Scientist: The target is a UspA domain protein from Actinomycetes, and the binder is a nanobody of 112 residues. Both are numbered sequentially along the chains given here.
Target sequence: MAAKRIVVGVDGSEESKRALRWAARQAQLVGAELELITAWDIPVTFGVPVYADDVDLADAARQVLQETVAEVLGERPAVPVRPTVVQGQPARALVEASKDAELLVVGSRGRGGIVGALLGSTSDYCIRHAKCPIVVLHGDRDA
Starting binder: EVQLVESGGGLVQAGGSLRLSCVASGISLSKNFNAWYRQPPGNERDWVATIWSKLPSYADSVKGRFTVSRDNAKNTLYLQMNSLEPEDTATYYCWDFSKDIWGQGTLVTVSS

A model of the two together, with the target as the first chain:
Amino acid sequence: MAAKRIVVGVDGSEESKRALRWAARQAQLVGAELELITAWDIPVTFGVPVYADDVDLADAARQVLQETVAEVLGERPAVPVRPTVVQGQPARALVEASKDAELLVVGSRGRGGIVGALLGSTSDYCIRHAKCPIVVLHGDRDA
Amino acid sequence: EVQLVESGGGLVQAGGSLRLSCVASGISLSKNFNAWYRQPPGNERDWVATIWSKLPSYADSVKGRFTVSRDNAKNTLYLQMNSLEPEDTATYYCWDFSKDIWGQGTLVTVSS
Repeated sequence: MAAKRIVVGVDGSEESKRALRWAARQAQLVGAELELITAWDIPVTFGVPVYADDVDLADAARQVLQETVAEVLGERPAVPVRPTVVQGQPARALVEASKDAELLVVGSRGRGGIVGALLGSTSDYCIRHAKCPIVVLHGDRDA
Repeated sequence: EVQLVESGGGLVQAGGSLRLSCVASGISLSKNFNAWYRQPPGNERDWVATIWSKLPSYADSVKGRFTVSRDNAKNTLYLQMNSLEPEDTATYYCWDFSKDIWGQGTLVTVSS
């Protein structure tokens, strides 16, 4: 039997960390593995290639994912964890991964979220297009 | 310079065991995702195992037969392969997530 898979979007924001923590607990309860997806993309400027920037952006995305796992899950996660870094739009990567997932988990907003908005563009797109059930975690705010 | 060097491959009869090593230089393997992949002759590279800290995960085809581990003092990733089958014949590669780098590979041949 192939293991059940829960997909989590990670962008380093506090809301994505809450989403990861929730997803890890859920994965443990249902016997699932976690797939963590962080996306990066290239700025487009009149056809100028930016593959030196590609290396830096990809490295930054890998660092964000690795640091998030260390902070949220520590050295002994209760379930297997697999990292995935993709080039492209975050929402599209998450929807693609949802095709084979039991559950997609995202924060309501990510990096650069607009204050006062209920959903960021990534979570809004995922809600409309996910190919599996989706959980959207809202963060609490102190101020 | 960051480098991964695999060793320990060779010819073994079905049912036998091998231990592969991957020594890293220029990068620390601790607190990092590392993995083993394999490329059977004429085929694409397949995932074998991943380790984060002390928690491994395995492809279904190798569960119960292969064990990945890491020795931080030696900066070395290991793959213990038991109950080898001819289908395990491949070049085995070590991979480091943080720098997205690969070793040059070590050949494992399992004869029937």
How does the starting design sit?

Colleague: Mostly through its three CDRs. From CDR1, F33 packs on the target's V69, V81 and P83, a greasy patch. From CDR2, W52 packs on V69, A70 and P77 while its side chain hydrogen-bonds to the backbone of G74; S53 does the same to the backbone of E75, and L55 lies against P77, V79 and P80. From CDR3, F97 covers R62, L65, Q66, P83 and V85, and D100 forms a salt bridge with R62. The framework residue W47 adds packing on R82. Keep in mind that the structures and the binding changes alike come from a prediction model, not from a lab.

Scientist: I'll call the best design so far the template, so for now that is the starting design. With respect to the target, does the S57G variant of the binder bind more tightly than the template?

Colleague: No; predicted binding is weaker, and the template stays. S57 is at the end of CDR2, where it only grazes the target's P80 and R82. With G57 the model settles on no reliable placement, so there are no new contacts to read. Glycine is more flexible than serine, which may loosen the loop, but the contacts can't confirm that.

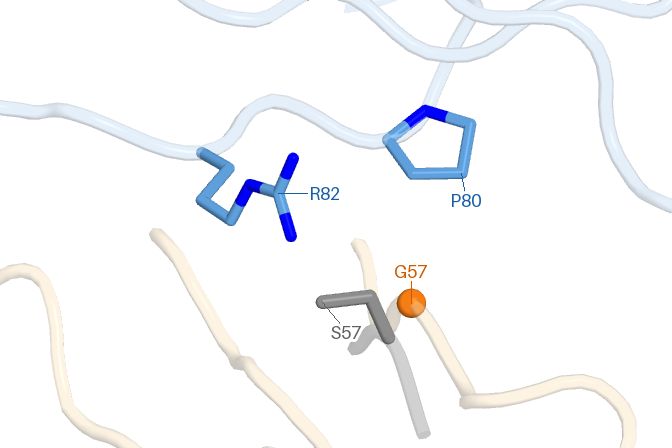
Close-up of S57G, with the old side chain in gray, the new residue in orange and the target's P80 and R82 in blue. Only one of the repeated predictions is pictured each time, with dashes for its possible hydrogen bonds; the description keeps to bonds found in a majority of the models.

Scientist: How does binding shift, if at all, with the L55M+D100Q variant?

Colleague: It shifts downward in the predictions, so the template is unchanged. In CDR2, L55 packs on the target's P77, V79 and P80; in CDR3, D100 pairs its negative charge with R62. The variant has no trustworthy pose to compare. Glutamine is neutral and can't keep that salt bridge, which may be part of the loss, but the two replacements aren't separated.

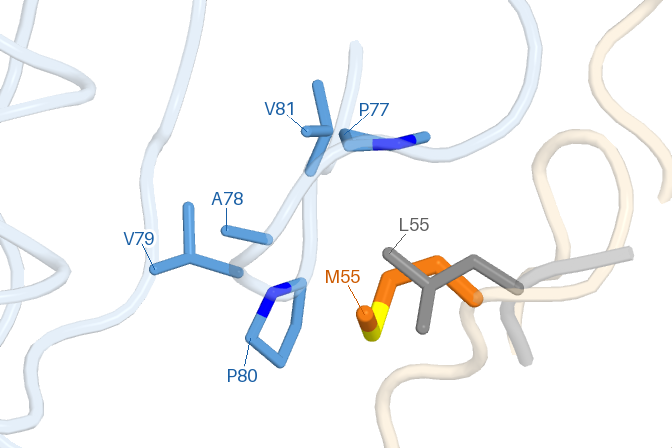
Close-up of L55M, showing the target residues P77, A78, V79, P80 and V81.

Scientist: Claim: the S98R variant and the template bind the target about equally. True or false?

Colleague: False; the variant is predicted to bind far better, and it becomes the template. S98, in CDR3, makes only slight contact with the target's D59, R62 and Q66. R98 forms a salt bridge with D59, hydrogen-bonds to Q63 and Q66 and packs on both, while its backbone hydrogen-bonds to R62. K31 also gains a backbone hydrogen bond to Q66, though L55 loses its packing on P77. The likely reason is that a long, positive side chain suits an acidic residue with polar neighbors, enough to outweigh having the target's R62, also positive, close by.

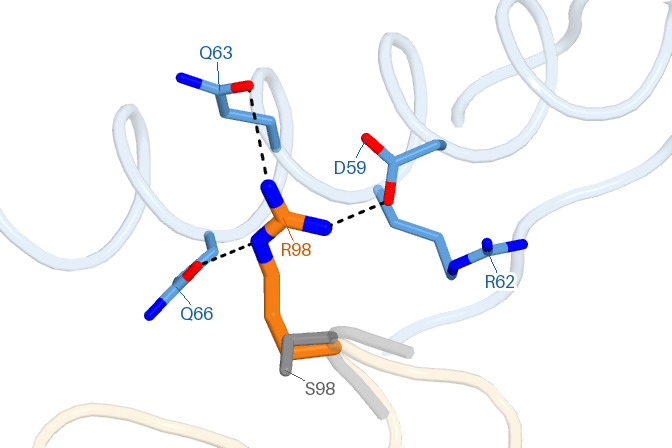
Close-up of S98R, showing the target residues D59, R62, Q63 and Q66.

Scientist: Weaker or stronger: the binder with S53G+L55T?

Colleague: Stronger, by the model's estimate, and this pair is carried forward. Both positions are in CDR2. G53 gives up the side-chain hydrogen bond S53 made to the backbone of the target's E75. T55 trades L55's packing on V79 and P80 for packing on P77 and a side-chain hydrogen bond to that residue's backbone. Nearby, K54 now pairs backbone to backbone with E75, and S57 packs on P80 but loses a hydrogen bond to E33. D60 of the binder also leaves A2. Threonine can both pack and hydrogen-bond, which may help here, but the gain belongs to the pair.

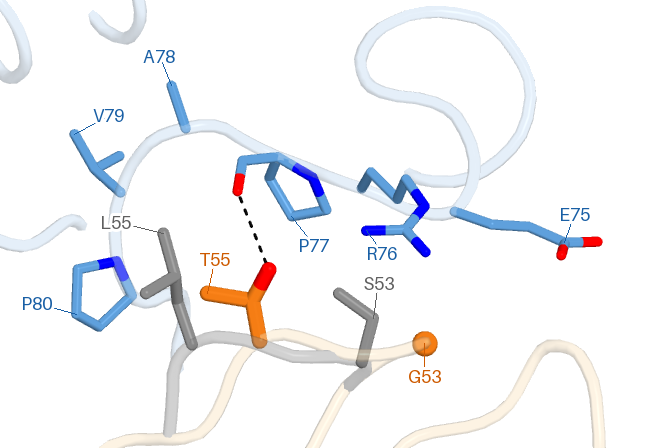
Close-up of S53G+L55T, showing the target residues E75, R76, P77, A78, V79 and P80.

Scientist: Would S57N be considered an affinity-maturing change?

Colleague: No, it is predicted to erode affinity, and by a lot. The template stays. N57 still packs on the target's P80, just as S57 does. The losses are elsewhere: the framework residue K63 no longer forms its salt bridge with E33, and R98 drops its hydrogen bond to Q66. Asparagine is bulkier than serine and may disturb the surroundings, but the local contact alone doesn't account for so large a drop.

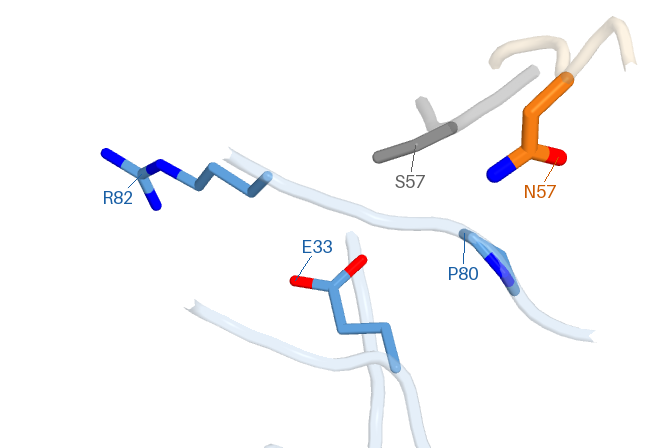
Close-up of S57N, showing the target residues E33, P80 and R82.

Scientist: Does the P56F+F97M variant bind the target more tightly than the template?

Colleague: No; binding is expected to be far weaker, so nothing is carried forward. P56, in CDR2, only brushes the target's P80. F97, in CDR3, does much more, packing on R62, L65, P83 and V85. The variant's pose is too uncertain to show what replaces those contacts. Methionine is greasy but lacks the flat aromatic ring of phenylalanine, which may matter at 97; F56 could be at fault too.

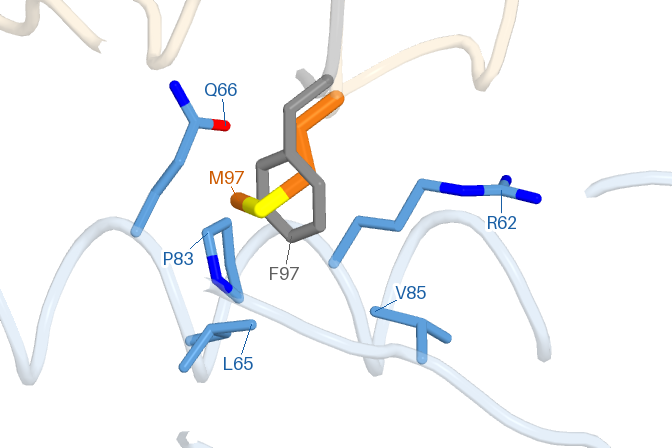
Close-up of F97M, showing the target residues R62, L65, Q66, P83 and V85.

Scientist: What about the F33S+G53Y variant: how does binding shift, if at all?

Colleague: Sharply downward, according to the model, and the template holds. F33 is the CDR1 residue packed on the target's V69, V81 and P83, while G53 in CDR2 lies beside E75 with little contact. Again there is no dependable pose for the variant. Serine is small and polar, so it probably can't fill the greasy patch that F33 covers. How much Y53 adds to the loss is unknown.

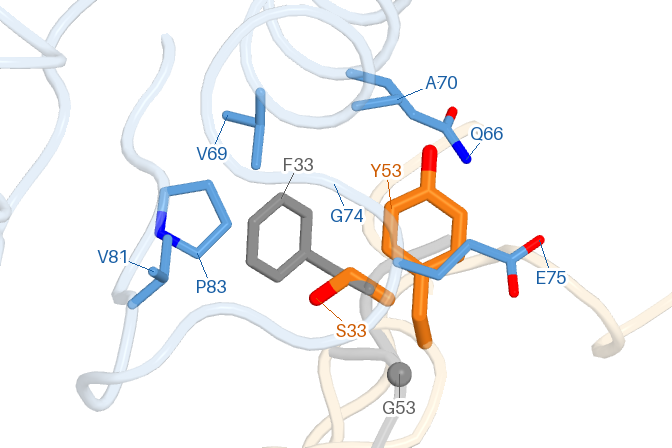
Close-up of F33S+G53Y, showing the target residues Q66, V69, A70, G74, E75, V81 and P83.

Scientist: Claim: the F97W+R98L variant and the template bind the target about equally. True or false?

Colleague: False; the variant is predicted to bind far worse, so the template is kept. W97 holds on to the packing F97 had on the target's R62, L65, P83 and V85, and adds T84 and a side-chain hydrogen bond to the backbone of R62. L98 keeps only some packing on Q63, where R98 had its salt bridge with D59 and its hydrogen bonds to R62, Q63 and Q66. W52 gains packing on V81. An uncharged leucine can't pair with D59, which probably hurts, though the larger ring at 97 isn't cleared of blame.

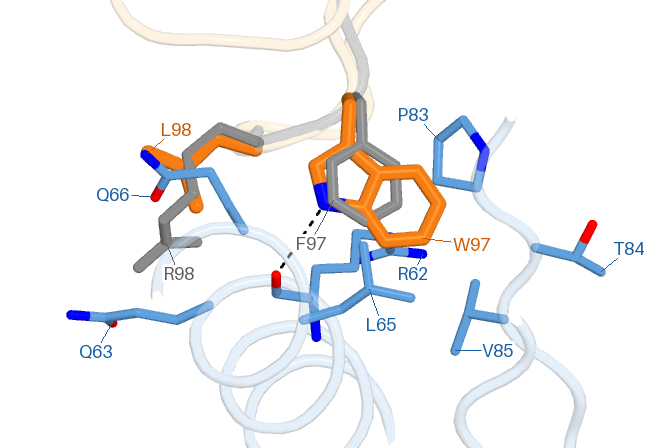
Close-up of F97W+R98L, showing the target residues R62, Q63, L65, Q66, P83, T84 and V85.

Scientist: Weaker or stronger: the binder with W52Y+F97Y?

Colleague: Much weaker, in the model's view, and the template doesn't move. In CDR2, Y52 keeps the hydrogen bond to the backbone of the target's G74 and the packing on V69 and P77, and touches E75, but it loses Q66 and A70. In CDR3, Y97 gains a hydrogen bond to the backbone of R62 but no longer packs on L65. Around them, K31 gains a salt bridge with E75, K54 loses its backbone pairing there, T55 moves from P77 to V79 and P80, and S57 leaves P80. Tyrosine is aromatic but more polar than phenylalanine and smaller than tryptophan, so lost greasy contact is a fair guess. The two positions can't be told apart.

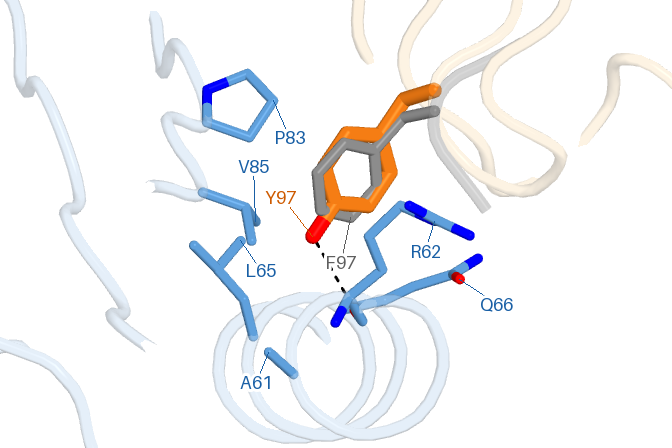
Close-up of F97Y, showing the target residues A61, R62, L65, Q66, P83 and V85.

Scientist: Would K31R+D100T be considered an affinity-maturing change?

Colleague: No, a large loss of affinity is predicted, and the template remains. K31, in CDR1, reaches the target's Q66 through a backbone hydrogen bond. D100, in CDR3, packs on R62 and forms a salt bridge with it. The model gives no firm pose for the variant. K31R keeps the positive charge, whereas threonine removes the negative charge facing R62, so D100T looks the likelier culprit, without proof.

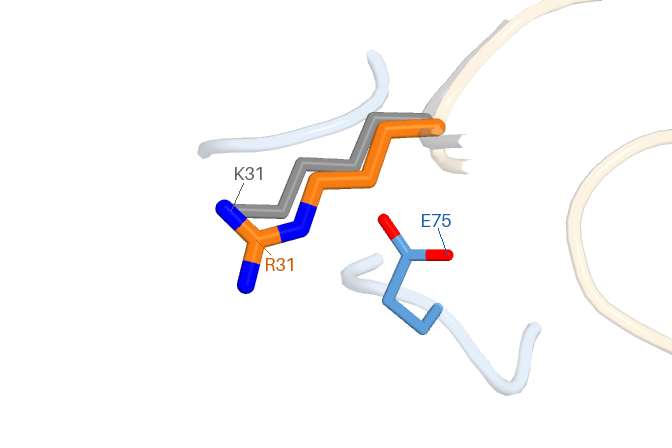
Close-up of K31R in the K31R+D100T variant, showing the target residue E75.

Scientist: With respect to the target, does the K31R+S57G variant bind more tightly than the template?

Colleague: Yes, it is predicted to bind more tightly, and both replacements enter the template. The contacts don't explain why. R31 makes the same backbone hydrogen bond to the target's Q66 as K31 did, and G57 has less contact with P80 than S57 had. S57G alone was predicted to weaken the starting design, so either the changed surroundings or K31R may make the difference.

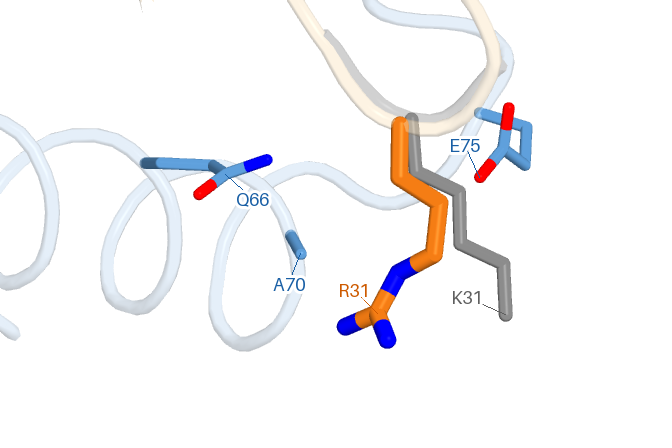
Close-up of K31R in the K31R+S57G variant, showing the target residues Q66, A70 and E75.

Scientist: How does binding shift, if at all, with the R31A+R98K variant?

Colleague: It shifts far downward in the predictions, and the template stays. A31 keeps the backbone hydrogen bond to the target's Q66. K98 packs only on Q66, and the salt bridge with D59 and the hydrogen bonds to R62, Q63 and Q66 are gone. F97 picks up some packing on Q66. Lysine has the same charge as arginine but fewer groups for hydrogen bonding, so charge alone may not be enough at 98. Losing the long side chain at 31 could also contribute.

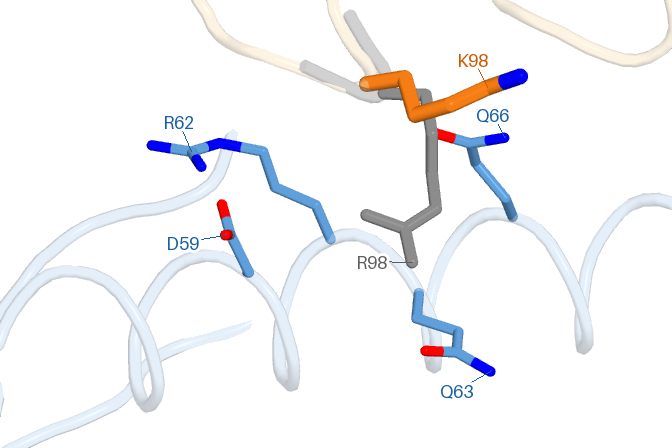
Close-up of R98K, showing the target residues D59, R62, Q63 and Q66.

Scientist: Claim: the K54Q variant and the template bind the target about equally. True or false?

Colleague: True, about equally, as far as the model can tell, so the template is kept. K54 is in CDR2, pairing backbone to backbone with the target's E75 and packing on R76 despite the like charges. Q54 keeps the pairing and the packing, and hydrogen-bonds to R76. Swapping a like-charge contact for a neutral, polar one looks sensible, but no predicted gain follows.

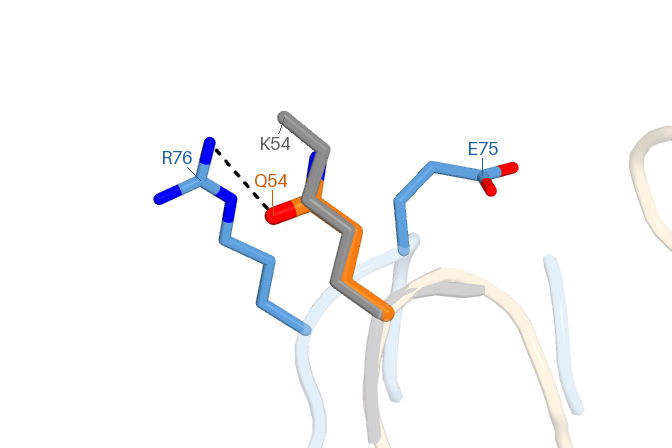
Close-up of K54Q, showing the target residues E75 and R76.

Scientist: Weaker or stronger: the binder with K54R+P56E?

Colleague: Far weaker, by prediction, and the template stands. R54 repeats every contact K54 makes with the target's E75 and R76, including the like-charge one. E56 sits as lightly against P80 as P56 did. The one listed loss is R98's hydrogen bond to Q66, which seems too little to explain the drop. Replacing a rigid proline with a charged residue may upset the loop, but that is a guess.

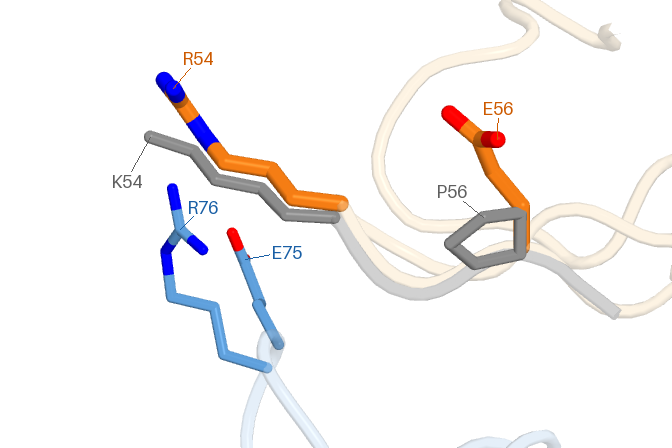
Close-up of K54R+P56E, showing the target residues E75 and R76.

Scientist: Would G53H+G57W be considered an affinity-maturing change?

Colleague: No, affinity is predicted to stay flat, and the template is not replaced. Both positions are in CDR2. H53 now packs on the target's E75, and W57 spreads over P77, V79, P80 and V81. N32 hydrogen-bonds to and packs on Q66, and the backbone of F33 also bonds to Q66. In exchange, R31 loses its backbone hydrogen bond to Q66, and K54 loses its pairing with E75. The large new aromatic surface may simply be offset by those losses.

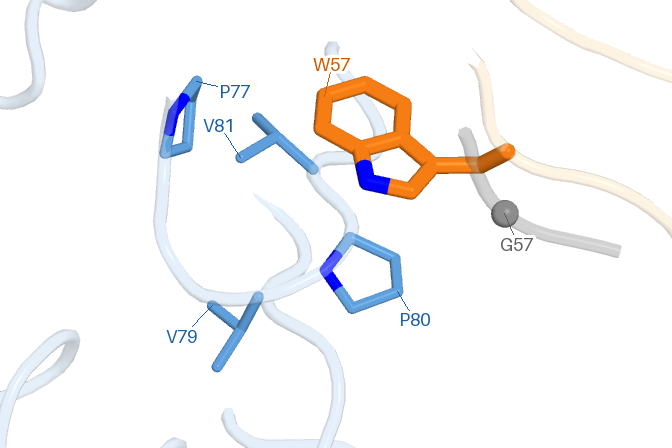
Close-up of G57W, showing the target residues P77, V79, P80 and V81.

Scientist: So which design comes out best overall?

Colleague: The template from K31R+S57G, which also carries S98R, S53G and L55T. It is predicted to bind far better than the starting design, with a confident interface.
Final binder: EVQLVESGGGLVQAGGSLRLSCVASGISLSRNFNAWYRQPPGNERDWVATIWGKTPGYADSVKGRFTVSRDNAKNTLYLQMNSLEPEDTATYYCWDFRKDIWGQGTLVTVSS

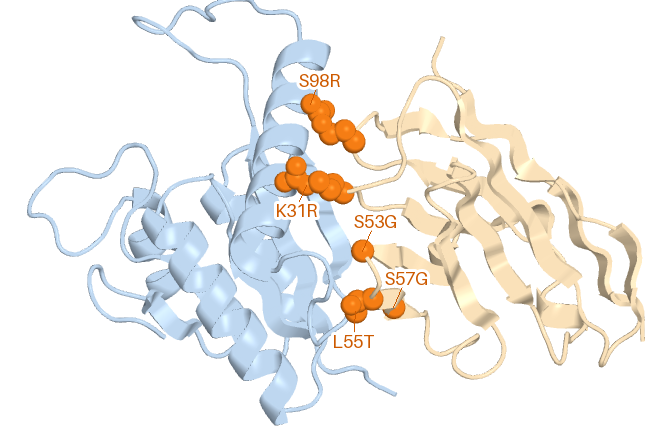
The whole final complex, with the target in pale blue, the binder in pale orange and the side chains that differ from the start as orange spheres.

Scientist: What does this target want from a binder, then?

Colleague: The predictions favor an arginine at 98 above all. It is the clearest lesson, because S98R was tried alone: the target's D59, Q63 and Q66 suit a side chain that is long, positive and rich in hydrogen bonds. Leucine and lysine there both came with large predicted losses, though each had a partner.

They also favor keeping aromatic residues over the greasy surface: F33 on L65, V69, V81 and P83, W52 on V69, A70 and P77, and F97 on L65, P83 and V85. Methionine, tryptophan and tyrosine at 97 all went with large losses, but never alone. D100 is best left acidic near R62, with the same caution.

In CDR2, threonine at 55 and glycine at 53 work as a pair, and 54 accepts lysine or glutamine. Position 57 depends on its surroundings: glycine does well in the final design, tryptophan alongside H53 is neutral, and asparagine is best avoided. P56 is safest untouched, since both variants that changed it fell far, again with partners.